# Varying a minibinder against a Chloroflexota response regulator

Our target is a response regulator from Chloroflexota, possibly a single domain of it: MESILMLNATAPPHTYTVVCLEDDYDLARLIEITLRFASTVVYVAHDGIHGLQLIRQHHPDLILLDLGLPGLNGLEVYAAIQNDPDLRDIPVFILTAIPSENYHDTHQALIDQAKAYIVKPFSVHALRDMLQSFLQHSA

The minibinder we start from is: SNELTEDDLEEFIQLVIRLLRKAQREYARLRAAEGRSATPEDVAEALEVVIRWAATLSDLRRRLAEARRANQ

Folding the sequences together gives this model.
Amino acid sequence: MESILMLNATAPPHTYTVVCLEDDYDLARLIEITLRFASTVVYVAHDGIHGLQLIRQHHPDLILLDLGLPGLNGLEVYAAIQNDPDLRDIPVFILTAIPSENYHDTHQALIDQAKAYIVKPFSVHALRDMLQSFLQHSA
Amino acid sequence: SNELTEDDLEEFIQLVIRLLRKAQREYARLRAAEGRSATPEDVAEALEVVIRWAATLSDLRRRLAEARRANQ
Repeated sequence: MESILMLNATAPPHTYTVVCLEDDYDLARLIEITLRFASTVVYVAHDGIHGLQLIRQHHPDLILLDLGLPGLNGLEVYAAIQNDPDLRDIPVFILTAIPSENYHDTHQALIDQAKAYIVKPFSVHALRDMLQSFLQHSA
Repeated sequence: SNELTEDDLEEFIQLVIRLLRKAQREYARLRAAEGRSATPEDVAEALEVVIRWAATLSDLRRRLAEARRANQ
């Protein structure tokens, strides 16, 4: 595990792949720029159907998932990920406007499986630091 | 270093201005609907969103000013 990318510039290069499902184009762009730290490729989907297509195609290191997606909503996307043995081990950060305590009990059990639950809005620099730390330590 | 560039900060600021304006419109909508289709909790949450985007914008403007000084 080559987890120390920022120290002494001796870490091997690694390209992290992230799929972000977010319907707000401005917020998706903000997230994309936030993830431009070393060697990260971000694929953005604005709805759940295209999001699942990107996840299946790229098998990313991390999924950023907005629960409030149009079409196939974020809870349906998350359930689809968890029900697919090829996808269910991909880490998911939930990124949503809805506080976690406002979900029904059955949805809460699903949400509790996520690696992080991030309520929008967020500090750009705090989000960047969190994502960088996660990707460097988990890859 | 993994620091954001001056151009990244400028783009962040424009994006956050648009996100803040959307949040302000939503807050106004919910405040007008309070007691009908919106609860006091809905209104308080929407205000919190406005406050947090405004704080993000302030932080980004400060960082841009710092970056500009460092480049002069």

Every structure and outcome here is computed, and none has been confirmed by experiment.

## The rim of the interface

We begin with E45R, in the binder's second helix, where Glu45 only grazes the target's Asn102. Set against the parent sequence, our best design at any given moment, this variant is predicted to be about its match. Arginine grazes the same residue, so the position is probably too peripheral for the charge reversal to matter. We keep Glu45.

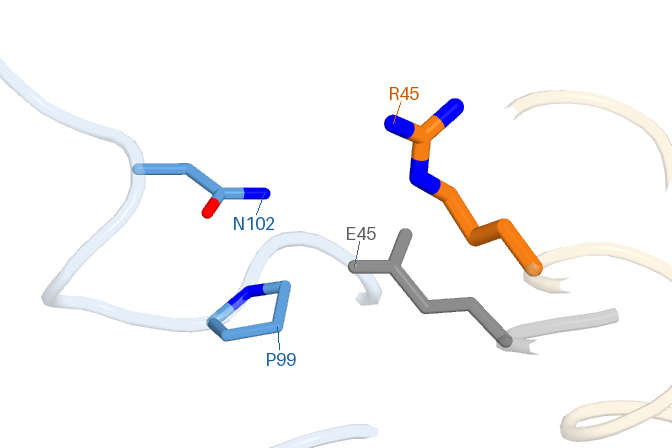
E45R beside the target's Pro99 and Asn102, with the old side chain in gray, the new one in orange and target residues in blue. These views use one predicted model apiece and draw its polar contacts as dashes; the text follows the consensus of the predictions, so the two can differ.

In the binder's first helix, Glu11 forms a salt bridge with the target's Arg29 and rests against its Ile33. With E11Q, the binder likely ranks alongside the parent sequence. Glutamine stays on Ile33 but gives up the salt bridge, and the binder's Asp8 slips off Ile33. A neutral polar side chain of the same shape seems to be enough, though with nothing gained we keep Glu11.

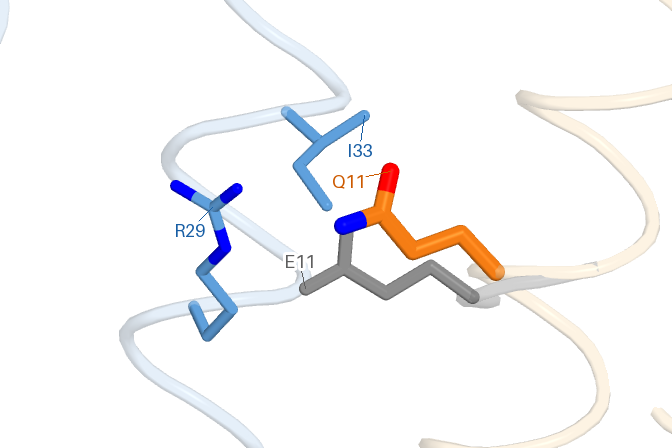
E11Q with the target's Arg29 and Ile33.

Now take Asp8 itself, which lies against the target's Ile33 and pairs with its Arg36. In the D8M variant, the predicted interaction with the target is preserved. Methionine merely brushes Ile33, Arg36 and Arg128, so this salt bridge also looks dispensable. Asp8 stays.

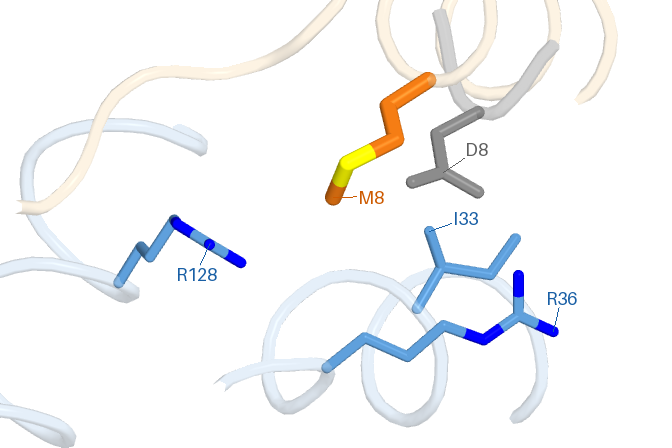
D8M with the target's Ile33, Arg36 and Arg128.

D8Q replaces that same aspartate, partner to Ile33 and Arg36, with an amide. The prediction: a worse binder. Glutamine finds no lasting contact, and the binder's Leu4 comes away from the target's Arg128. Since methionine does without the charge, the trouble may be that glutamine offers neither a charge nor a greasy surface.

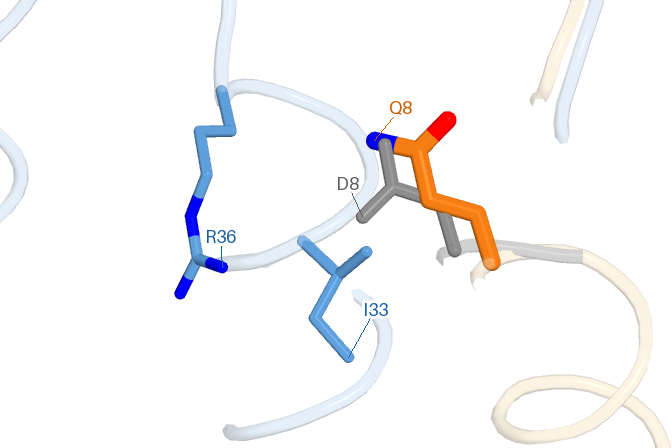
D8Q with the target's Ile33 and Arg36.

## Along the binder's two helices

Val49, in the second helix, sits against Pro121 in a loop of the target. The binder bearing V49T is predicted to perform like the parent sequence. Threonine has nearly valine's shape and keeps the proline contact, which suggests that shape counts for more here than being wholly nonpolar. We retain the valine.

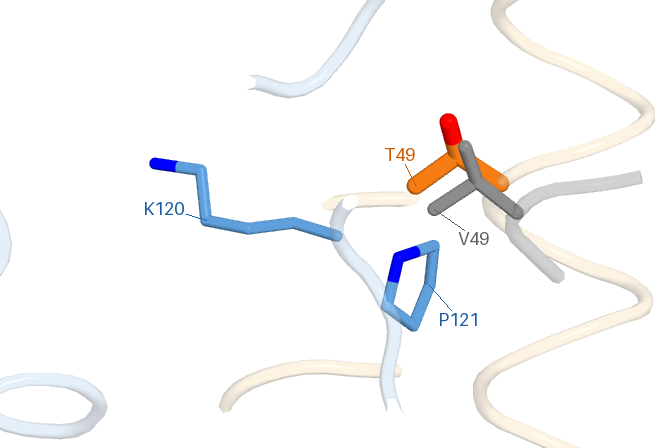
V49T with the target's Lys120 and Pro121.

Farther along, we change the binder by D59K, at an aspartate that only just reaches the target's His125. What follows for predicted binding is severe impairment. Lysine makes no stable contact, and the binder's Leu4 loses both His125 and Arg128 of the target. Perhaps a long, positive side chain is unwelcome near those residues, but Asp59's faint contact does not explain so large an effect.

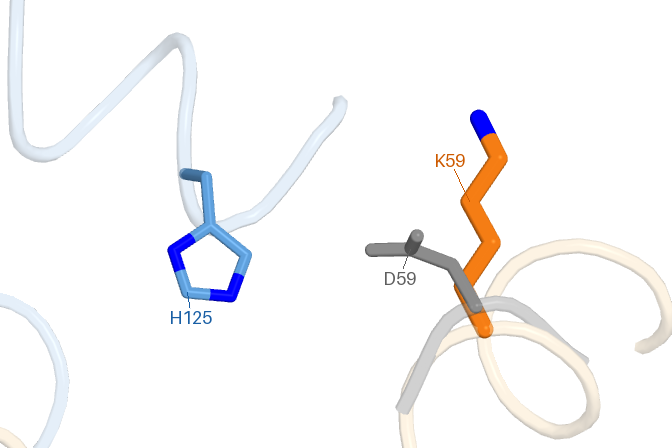
D59K with the target's His125.

Back in the first helix, Leu19 nestles against the target's Asp26 and Leu27, and we try L19W. This variant is predicted to fall far short of the parent sequence. It cannot be placed on the target with any confidence, so we have no new contacts to read. Most likely the indole ring is too large for a space that suits leucine.

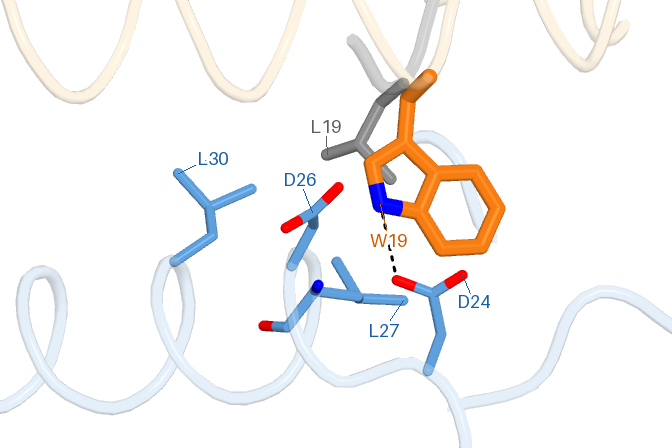
L19W with the target's Asp24, Asp26, Leu27 and Leu30.

We return to Asp59 and its glancing contact with the target's His125. With D59H, the binder likely ranks far below the parent sequence. Histidine settles on nothing in the target, and the binder's Phe12 loses the target's Leu30. Both replacements for Asp59 are larger and remove its negative charge, so either property could matter, possibly by influencing how the binder sits.

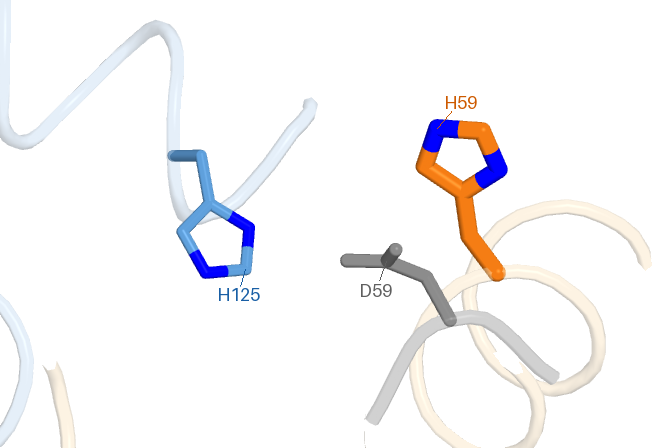
D59H with the target's His125.

A turn along the helix, Arg63 lies against the target's His125 and hydrogen-bonds to it. In the R63Y variant, the modelled interaction is weakened. Tyrosine keeps the packing but loses the hydrogen bond. A stiff ring may simply be less able than a flexible arginine to bring its polar end to the histidine.

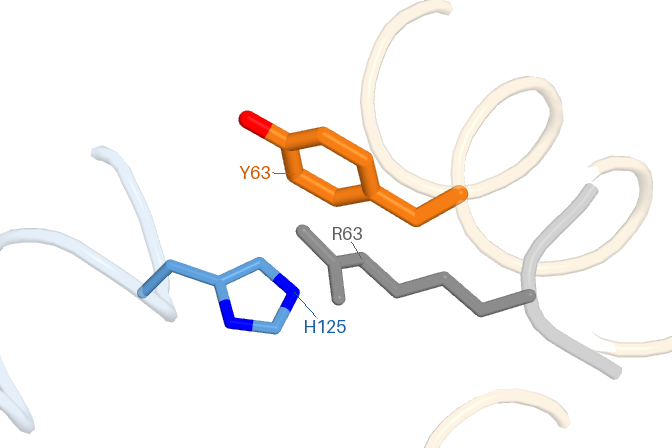
R63Y with the target's His125.

The binder's Arg52 also does two jobs, leaning on the target's Pro121 and hydrogen-bonding to its backbone. For R52I, the prediction is a poorer binder. Isoleucine still meets the proline but has no side-chain donor, and the binder's Leu4 loses the target's Arg128. Nonpolar contact alone seems a poor replacement for arginine's long reach and polar tip.

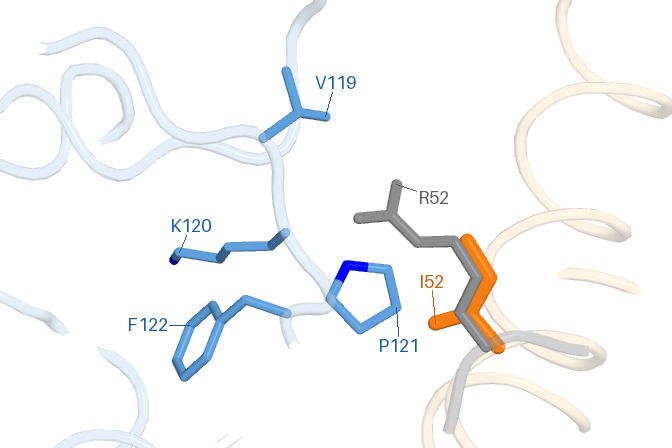
R52I with the target's Val119, Lys120, Pro121 and Phe122.

Let's revisit Glu11, with its salt bridge to the target's Arg29 and its contact with Ile33. The binder bearing E11F is predicted to underperform the parent sequence by a wide margin. Phenylalanine holds on to Ile33, while the binder's Asp8 loses it and Trp53 picks up the target's Leu30. Remember that glutamine shed the same salt bridge and Asp8 contact at no apparent cost. The likelier culprit is therefore a bulky, nonpolar ring beside Arg29.

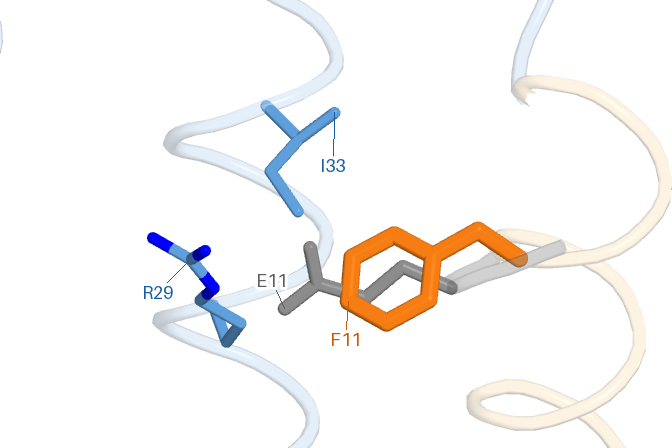
E11F with the target's Arg29 and Ile33.

## The target loop around Pro121

Thr56, in the binder's second helix, barely reaches the target's Phe122 and Val124. We change the binder by T56I, and what follows for predicted binding is enhancement. Isoleucine packs against Pro121 and Phe122, and the binder's Trp53 gains the target's Leu30. Trading a hydroxyl for more hydrocarbon plausibly fills a nonpolar space that threonine left partly empty. We carry T56I forward in the parent sequence.

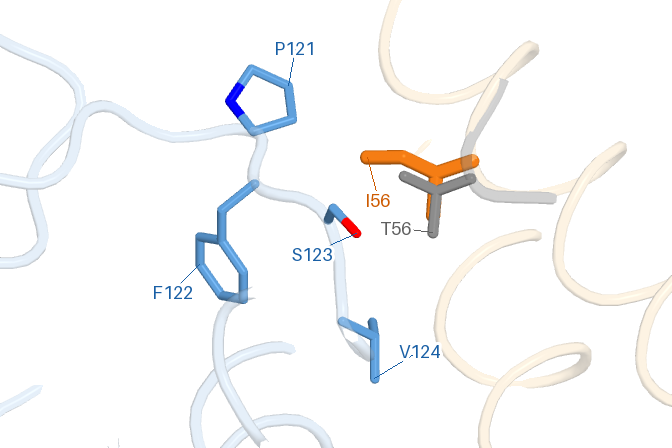
T56I with the target's Pro121, Phe122, Ser123 and Val124.

In this new parent sequence, Arg52 rests on the target's Pro121, although its hydrogen bond no longer shows. The R52L variant is predicted to trail its parent. Leucine keeps the proline contact, so the contacts alone don't account for the drop. As with isoleucine, we may be missing arginine's length or charge.

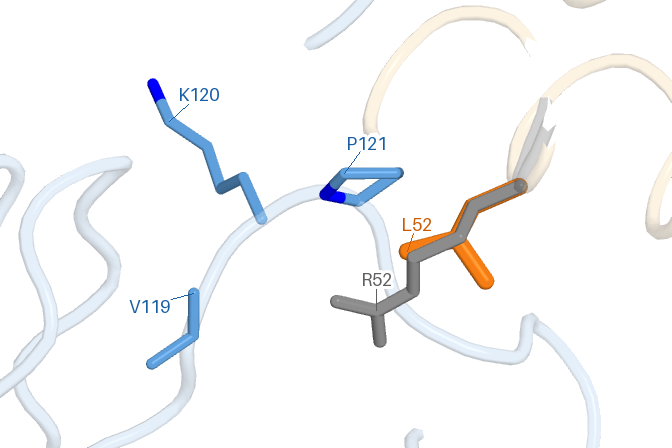
R52L with the target's Val119, Lys120 and Pro121.

R52Y puts an aromatic ring in place of that arginine on Pro121. With it, the binder likely ranks far below the parent sequence. Locally, tyrosine looks attractive: it packs against the target's Pro121, Phe122 and Ser123 and hydrogen-bonds to the backbone of the latter two. But look elsewhere. The binder's Leu4 loses His125 and Arg128, and its Phe12 loses Val124. The ring may win its own contacts by nudging the rest of the binder out of position, so Arg52 stays.

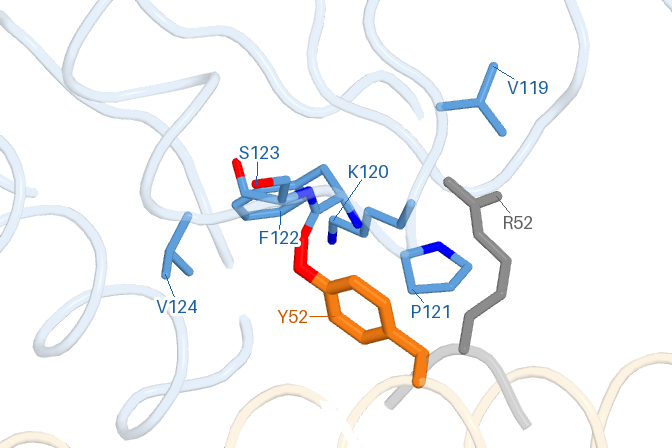
R52Y with the target's stretch from Val119 to Val124.

## The patch around the target's Thr34 and Val124

Leu4, in the binder's N-terminal loop, lies against the target's His125 and Arg128. In the L4F variant, the predicted interaction is strengthened. Phenylalanine keeps both partners and extends to Thr34 and Val124, while the binder's Phe12 gives up Thr34 and Trp53 gives up Leu30. The broader ring seems to span the gap between neighboring target helices, perhaps helped by the freedom a loop has to adjust. L4F joins T56I in the parent sequence.

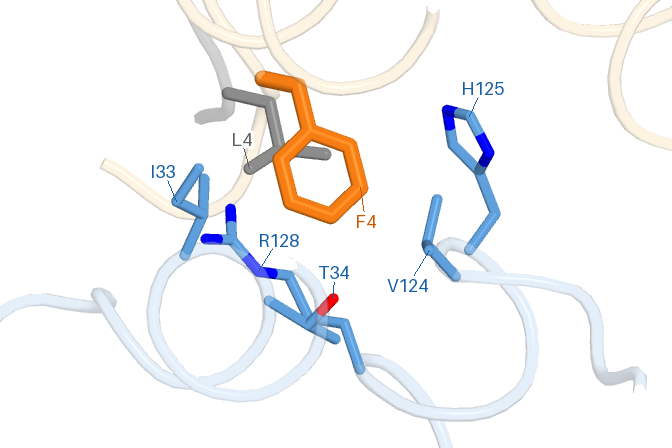
L4F with the target's Ile33, Thr34, Val124, His125 and Arg128.

Close by, the binder's Phe12 packs against the target's Leu30, Ile33 and Val124, and we try F12W. The prediction: a much worse binder. Tryptophan retains those partners, adds packing and a hydrogen bond with Thr34, and the binder's Val16 and Trp53 now reach Leu30. Yet the binder's Phe4 loses Val124. The larger ring may crowd the patch it shares with Phe4, though the contacts explain this poorly. We keep Phe12.

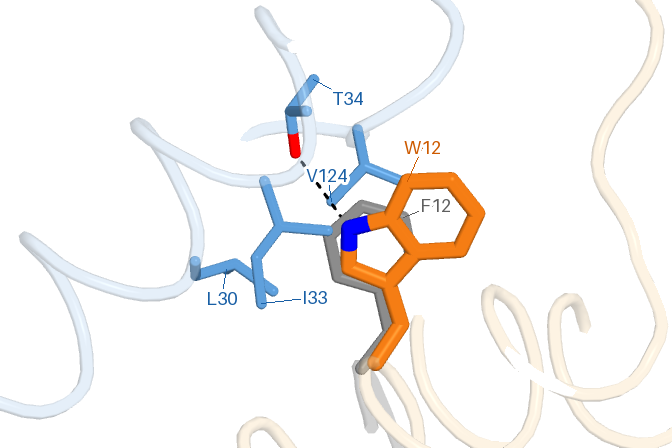
F12W with the target's Leu30, Ile33, Thr34 and Val124.

## The interface as a whole

Our best design carries L4F/T56I and is predicted to bind far better than the starting one, with a confidently modelled interface.

Its sequence is: SNEFTEDDLEEFIQLVIRLLRKAQREYARLRAAEGRSATPEDVAEALEVVIRWAAILSDLRRRLAEARRANQ

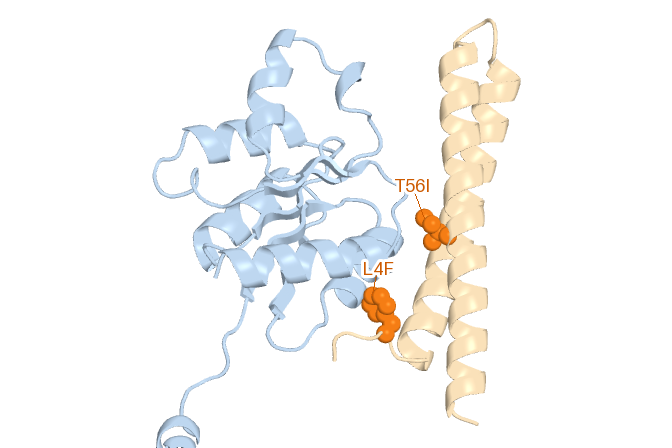
The final complex, with the target in pale blue, the binder in pale orange and the side chains that differ from the start as orange spheres.

So what does this target want? The predictions favor a nonpolar center with carefully sized side chains. On the binder, that means phenylalanine at position 4 spanning the target's Thr34, Val124, His125 and Arg128, and isoleucine at 56 against Pro121 and Phe122. Phe12 covers the target's Leu30, Ile33 and Val124, and Leu19 fits against Asp26 and Leu27. The binder's Leu15 and Trp53 complete this surface, though we have not varied them.

Around that center, the predictions favor polar residues on the binder: arginine at 52 by the Pro121 backbone, arginine at 63 on His125, aspartate at 59, and glutamate or glutamine at 11 beside Arg29. The binder's Arg18 and Lys22, also untested, pair with the target's acidic patch at Asp24 and Asp26. There is some latitude for arginine at 45, threonine at 49 and methionine, though not glutamine, at 8.

The predictions argue against tryptophan at binder positions 12 and 19, phenylalanine at 11, tyrosine at 52 or 63, aliphatic replacements for Arg52, and lysine or histidine at 59. Above all, they favor added bulk only where there seems to be room, because a side chain can gain contacts of its own while the interface as a whole fares worse.